Side chains at the interface of a minibinder and an XRE family regulator

The target is an XRE family transcriptional regulator, or possibly one domain of it: MERLGTPRTTGTPAEQFHHDLLDALHDAVEARLRTVERRGGDIAQLGDPHELAERMAATLPVAAHPFDVELGPFYDTTGLSRWWGVSRQALADRVRRGTLLACRTFDGHLVYPAFQFARDGAVRPGIAEAVAVFSRAGVDGWTAAIWLTTASAAFDGDSAVDHLVVHRASAAAVRRVLRQAQADVAAWAA

The starting design is a minibinder of 63 residues: MIFELGRDTRKRLRIFLRLFNRKFGRLVDEIVENDDDDRYVLLVFEDPDGDEHVVIVPYDDDD

Predicted complex (target, then binder):
Amino acid sequence: MERLGTPRTTGTPAEQFHHDLLDALHDAVEARLRTVERRGGDIAQLGDPHELAERMAATLPVAAHPFDVELGPFYDTTGLSRWWGVSRQALADRVRRGTLLACRTFDGHLVYPAFQFARDGAVRPGIAEAVAVFSRAGVDGWTAAIWLTTASAAFDGDSAVDHLVVHRASAAAVRRVLRQAQADVAAWAA
Amino acid sequence: MIFELGRDTRKRLRIFLRLFNRKFGRLVDEIVENDDDDRYVLLVFEDPDGDEHVVIVPYDDDD
Repeated sequence: MERLGTPRTTGTPAEQFHHDLLDALHDAVEARLRTVERRGGDIAQLGDPHELAERMAATLPVAAHPFDVELGPFYDTTGLSRWWGVSRQALADRVRRGTLLACRTFDGHLVYPAFQFARDGAVRPGIAEAVAVFSRAGVDGWTAAIWLTTASAAFDGDSAVDHLVVHRASAAAVRRVLRQAQADVAAWAA
Repeated sequence: MIFELGRDTRKRLRIFLRLFNRKFGRLVDEIVENDDDDRYVLLVFEDPDGDEHVVIVPYDDDD
């Protein structure tokens, strides 16, 4: 029996993005300033650092794509591997077995919606079971993520995720989500 | 804003489109495009501010 590791930090995907962006920005700015100096420029004459930083920050998108709003935030494989203290192969094995939800981006990388994780970092009961149902049926991660987050009459107007959160993933709530996932998959197979 | 999905989504594209329409509901257009050996569906929809967004999904004629 293989176990997914418990996260070693409390960081969220948004906190990880913030940290990684600042690290990357530090390196990019340093490289650019050295280029200015190599060409004989004086970096002290580039202007007010605070105004420059505000202009750089203004290049960040302020409007999020609805997919990011409704399905995200996301971990990437490197970040999840680091936070959980498990190998990338261990993560791939869980995805292959259908016990971890991963969504494939256009460039072939995997991203992992944060909504699936409980506070202790494990995949939330009910979500893990539904993901397994979808995986066995050949349903891709984006379709599963949409199903899990879409308000449904089957859950009294909540999404499956919200239903599990409200009911603290009780056995009854888990069975209800699993039953609905199985029913929908069966209907789709027709 | 544009969001492109991976190729495994096309295996069950009809299911994806059904769920996408249920969740996002503000679809303005569906545009099928060809690029050499690959086909794509561009799902154009609006957010509440009236801005258009695109999700690009690989398309398979078998579905």

Every structure and every verdict on binding here comes from computation, with no experiment behind it.

The site on the target is largely helical and rich in nonpolar side chains. One side offers H65, P66, F67 and the acidic E70, and the other offers W142, I146, W147 and W188. The binder lays its helix across this surface, while its strands meet the target around H65 and F67. A binder loop, joining the first strand to the helix, runs past target R104 and D140. Each round edits the binder, starting from the best design so far.

How does a variant with K11R and E52R stack up against the starting design on binding? Far behind it, by prediction. Neither K11 in the binder's helix nor E52 in its fourth strand has a steady contact with the target, yet the variant cannot be placed on the site with confidence. One edit keeps a positive charge and the other reverses a negative one, but the contacts do not explain the loss. Both are dropped.

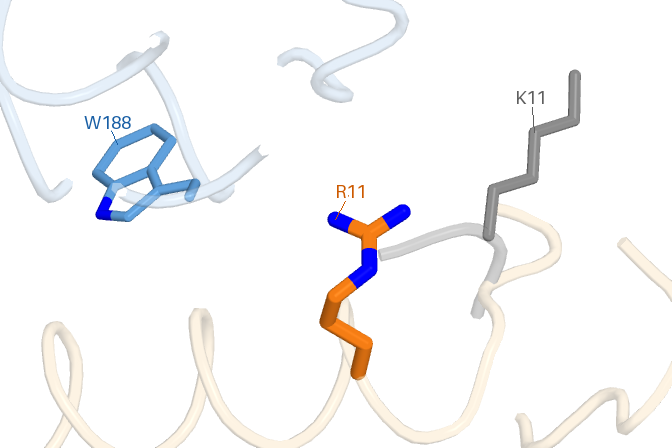
K11R near target W188, with the variant laid onto the earlier pose, the old side chain in gray, the new one in orange and the target in blue. In every panel, a dashed line is a polar contact in that particular model; the description keeps to bonds found in a majority of the models.

True or false: K23R changes binding very little. False; predicted binding deteriorates sharply. From the binder's helix, K23 forms a salt bridge with target E70, donates a hydrogen bond to the backbone of T149 and lies against I146 and T150. Arginine keeps the charge, but the variant has no reliable pose. Its broad, flat tip may fit poorly where lysine's compact amine sits, and K23 stays.

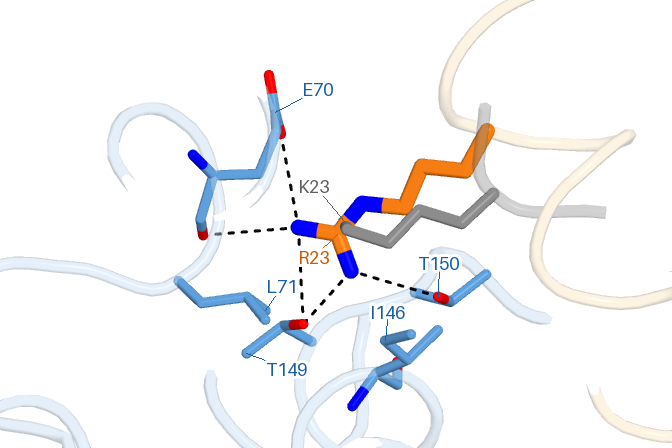
K23R among target E70, L71, I146, T149 and T150.

Does pairing L5I with K23R make the association less stable? Yes, the modelled association becomes much less stable. Binder L5, in the loop, rests on target F67 and W142, so this round alters a nonpolar contact along with the salt bridge to E70. No dependable pose emerges. K23R is costly enough alone that the share of L5I cannot be judged, and neither is kept.

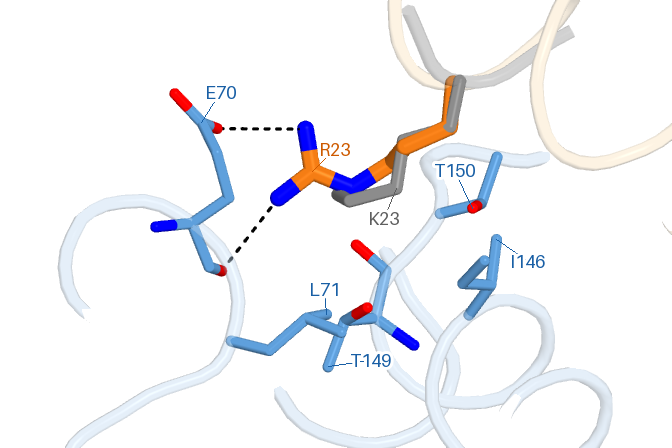
The K23R edit of this pair, with target E70, L71, I146, T149 and T150.

In what direction, if any, would G6T with F45S move binding? Steeply downward, the computation says. Binder G6 makes a backbone-to-backbone hydrogen bond with target R104, and F45, on the binder's third strand, covers target H65 and P66. Threonine may restrict a loop shape that glycine allows, while serine gives up the ring. With the variant's placement uncertain, either could be responsible, and both are set aside.

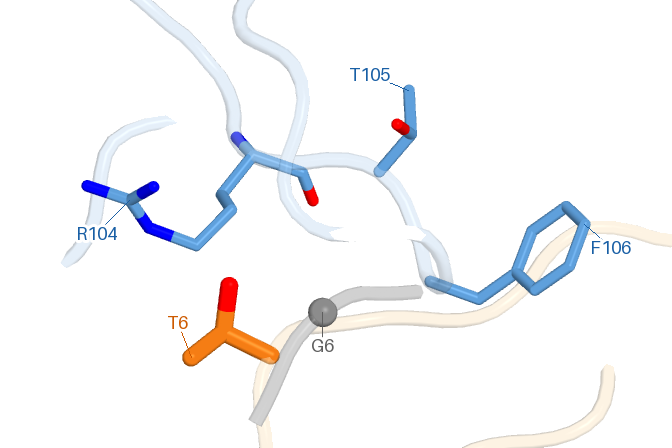
G6T laid onto the earlier pose, beside target R104, T105 and F106.

Would a variant with E4S and L5F bind more weakly than the best design so far, or more strongly? Much more weakly, by prediction. Binder E4, on the first strand, lies against target F106, and L5 against target F67 and W142. Serine offers less surface, and phenylalanine may be too bulky beside those rings, though there is no trustworthy pose to check either idea against. The starting design stands.

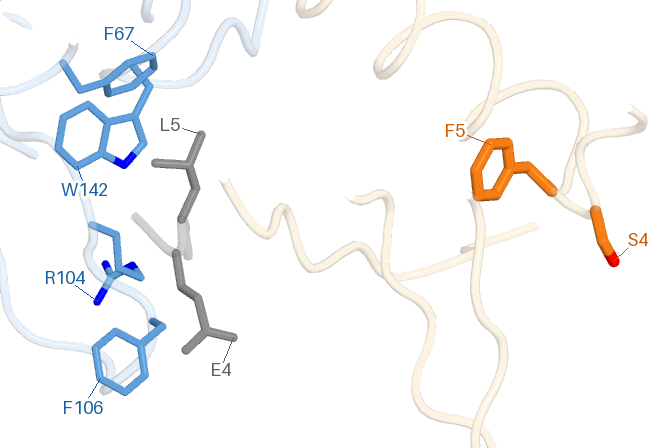
L5F and E4S overlaid on the earlier pose, with target F67, R104, F106 and W142.

Would T9K with F45Q tighten or loosen the grip on the target? It is expected to loosen it greatly. Binder T9, in the loop, touches target D140, so a lysine there might seem to offer a salt bridge, but no settled pose supports one. Meanwhile glutamine puts a polar amide in place of the ring that covers target H65 and P66. The two effects cannot be separated, and the pair is discarded.

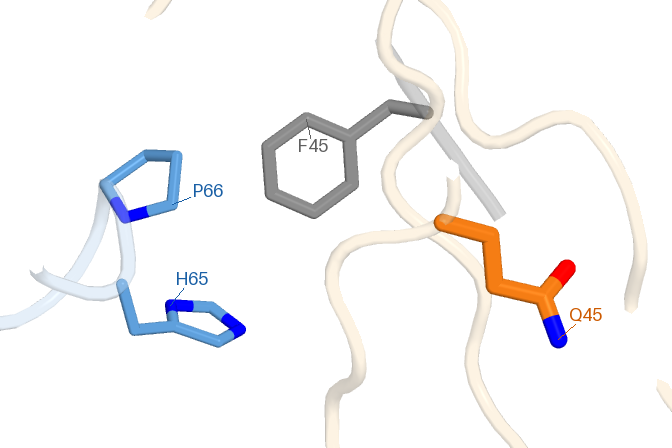
F45Q laid onto the earlier pose, next to target H65 and P66.

How does L5I alone stack up against the best design so far? Behind it in predicted binding. Isoleucine is as large and as nonpolar as leucine, but it branches closer to the backbone. That may change how this version of the loop meets target F67 and W142, although the new contacts are too uncertain to read. The design keeps L5 after this round.

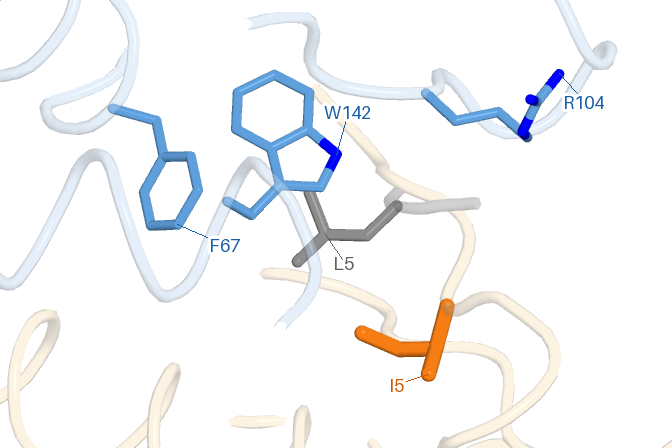
L5I overlaid on the earlier pose, with target F67, R104 and W142.

True or false: L19R with F24V leaves binding about where it is. False; computed binding falls a long way. In the binder's helix, L19 sits against target W147 and W188, and F24 against target P66, F67 and E70. A charge beside the tryptophans and a shorter side chain beside F67 could each spoil the packing. The variant finds no clear seat on the target and is not carried forward.

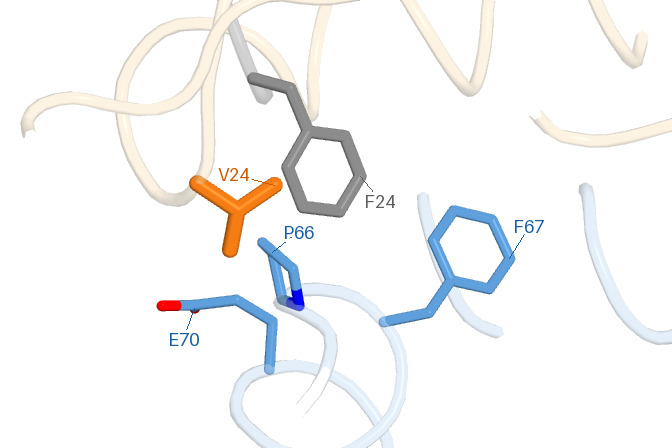
F24V laid onto the earlier pose, facing target P66, F67 and E70.

Does T9V make the association less stable? Yes, far less stable in the prediction. Valine has nearly the shape of threonine, with a methyl in place of the hydroxyl, yet the contact with target D140 gives way to an uncertain pose. Perhaps the hydroxyl helps to organize the binder's loop, though no hydrogen bond from it to the target is seen. T9 remains.

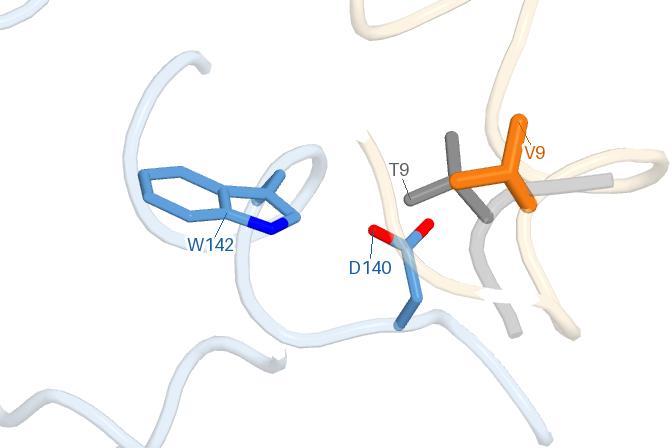
T9V overlaid on the earlier pose, near target D140 and W142.

Which way, if any, would M1Q with F20Y move binding? Downward, as modelled. Binder M1 begins the first strand against target A64 and H65, and F20 reaches from the binder's helix to target F67. Both edits add polarity, an amide in one case and a hydroxyl in the other, and such groups can be costly to bury. The variant's placement is too doubtful to show whether that happens, and neither edit is retained.

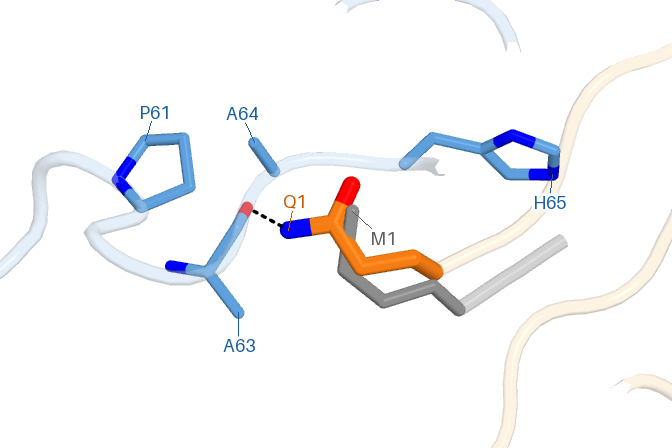
M1Q beside target P61, A63, A64 and H65.

Would a variant with E4L and F16Q be a weaker binder than the best design so far, or a stronger one? Far weaker, the prediction says. Leucine could plausibly suit target F106, the neighbour of binder E4. But F16 in the binder's helix spans target F67, T143 and I146, and glutamine is probably a poor substitute for that ring. No reliable pose results, and both edits go without either being singled out.

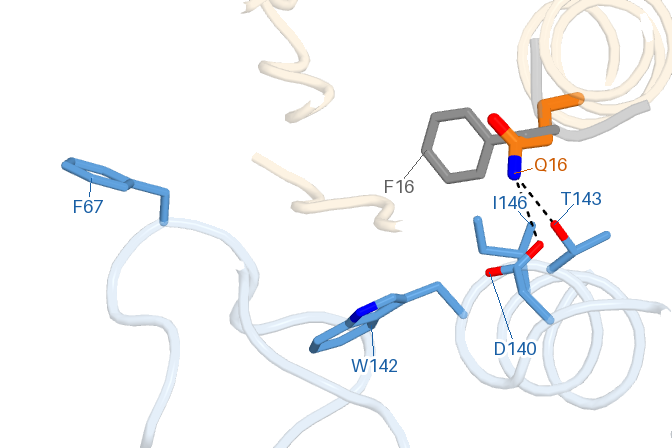
F16Q among target F67, D140, W142, T143 and I146.

Would T9S tighten or loosen the grip? Loosen it considerably, by computation. Serine keeps the hydroxyl that valine lacks and gives up the methyl, and again the binder cannot be confidently placed. Taken together, the two results suggest that the loop needs both threonine's branch and its hydroxyl. The contact with target D140 does not by itself explain such sensitivity. T9 stays.

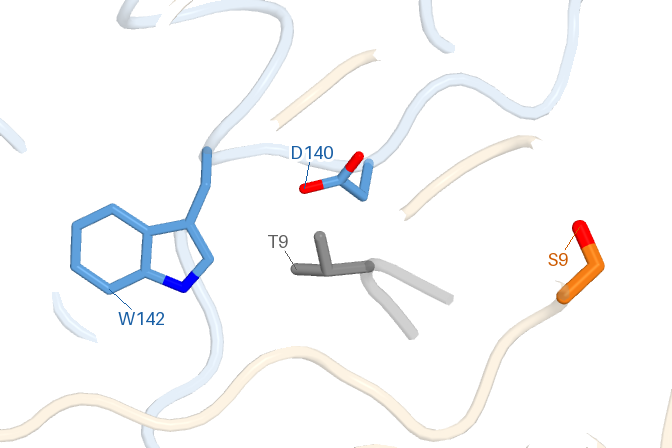
T9S laid onto the earlier pose, near target D140 and W142.

How does a variant with D8K and F24R compare with the best design so far? It is predicted to fall far behind. Binder D8, in the loop, touches target R104 and lies close to the like charge of D140. Lysine could ease that repulsion but would bring its own charge near R104, while F24R puts a charge against target P66 and F67. Lacking a firm pose, we cannot divide the blame, and the starting design holds.

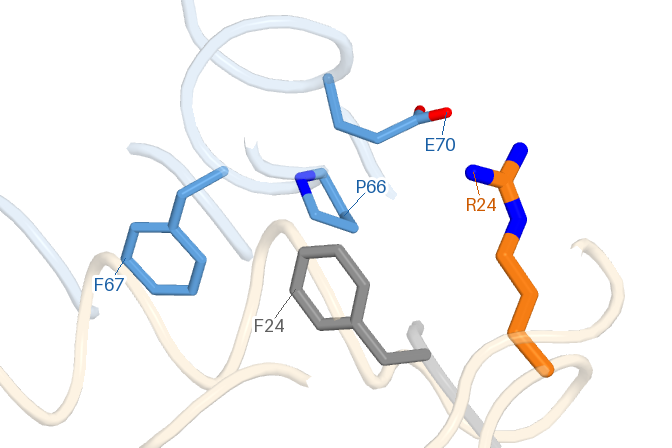
F24R overlaid on the earlier pose, facing target P66, F67 and E70.

True or false: D8L makes very little difference to binding. False; predicted binding improves greatly. Aspartate at this position touches target R104 but holds a negative charge near the negative D140. Leucine gives up the R104 contact and settles against D140 itself. The likely gain is relief from repulsion, with an uncharged side chain still filling the space. D8L is carried forward into the new best design so far.

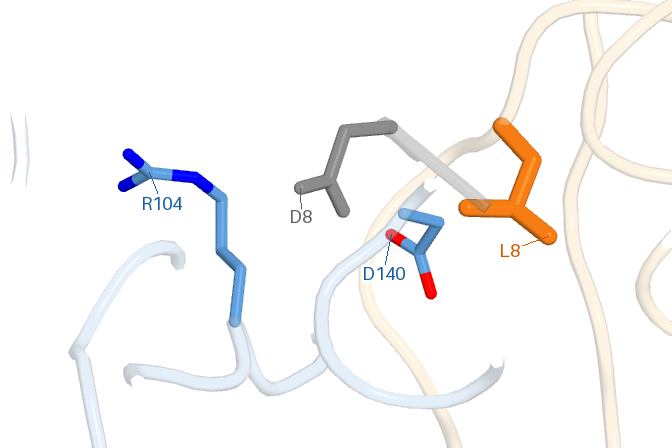
D8L with target R104 and D140.

Does adding L5I and L42I to that design make the association less stable? No, the modelled association becomes more stable, and both edits are kept. Binder I5 meets target F67 and W142 just as leucine does, and position 42, on the binder's third strand, has no steady target contact before or after. Elsewhere, binder E4 loses a backbone hydrogen bond to target F106, and binder H53 loses touch with target H65, so the contacts do not explain the gain. Since L5I alone sets the starting design back, the difference may come from L42I or from having L8 in the loop.

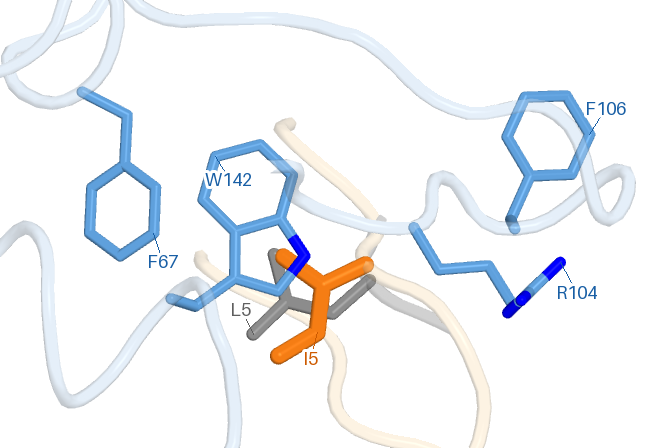
L5I with target F67, R104, F106 and W142.

In what direction, if any, would F16V with D47Y move binding? Far downward, by prediction. In the best design so far, binder F16 lies against target F67, W142 and I146, while D47 on the binder's third strand only grazes target P66. Valine may be too short to fill the ring's place, though a bulky tyrosine could also interfere. The variant has no convincing pose, and both edits are dropped.

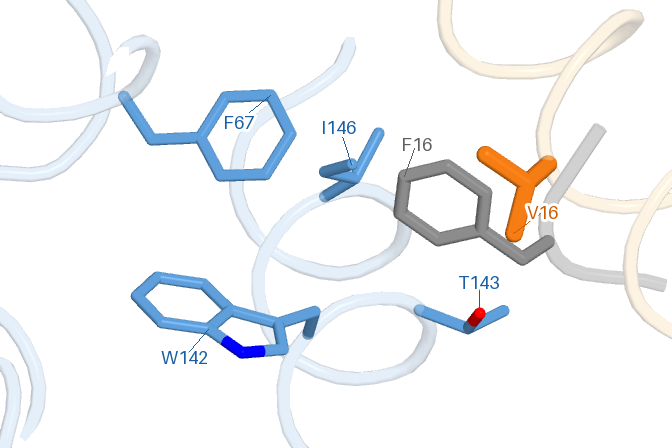
F16V among target F67, W142, T143 and I146.

Would the F3L variant bind more weakly or more strongly? Much more weakly, as computed. From the binder's first strand, F3 reaches target H65, F67 and W142. Leucine still meets H65 and F67 but no longer touches W142, and binder L19 also loses contact with target I146. Being nonpolar is apparently not enough here without the reach of the ring, so F3 stays.

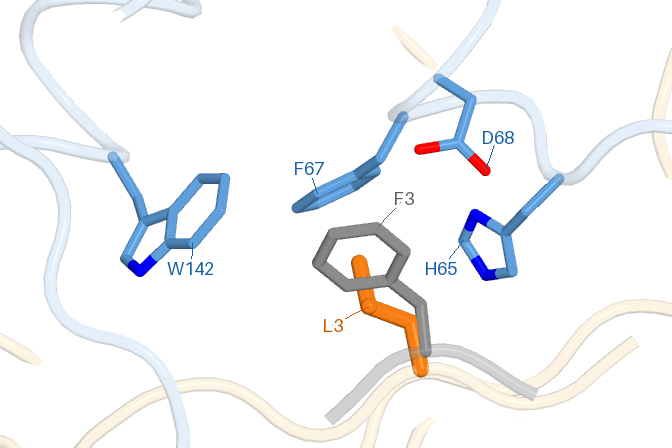
F3L beside target H65, F67, D68 and W142.

The best design overall carries L5I, D8L and L42I, has a confidently modelled interface and is predicted to bind far better than the start: MIFEIGRLTRKRLRIFLRLFNRKFGRLVDEIVENDDDDRYVILVFEDPDGDEHVVIVPYDDDD

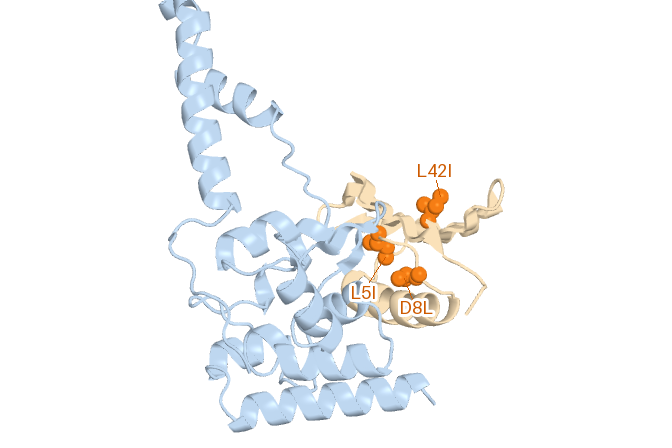
The whole final complex, with the target in pale blue, the binder in pale orange and the side chains changed by L5I, D8L and L42I as orange spheres.

What, then, does this target want from a binder? The predictions favor broad nonpolar cover over target F67, W142 and I146, supplied by binder F3, I5, F16, F20, F24 and V55, with binder L19 against target W147 and W188 and binder F45 over target H65 and P66. The case for a ring is most direct at position 3. Smaller or more polar replacements at 16, 20, 24 and 45, and a charge at 19, also fare poorly, but only ever appear alongside other edits.

Around that core, the predictions favor lysine at binder position 23, pairing with target E70 and the backbone of T149, and the best design retains backbone hydrogen bonds from binder G6 and V54 to target R104 and H65. In the binder's loop they favor threonine at 9 and, most clearly, an uncharged leucine at 8. They argue against placing a negative charge beside target D140, shrinking the aromatic side chains, or assuming that a similar residue, such as arginine at 23 or serine or valine at 9, will do the same job.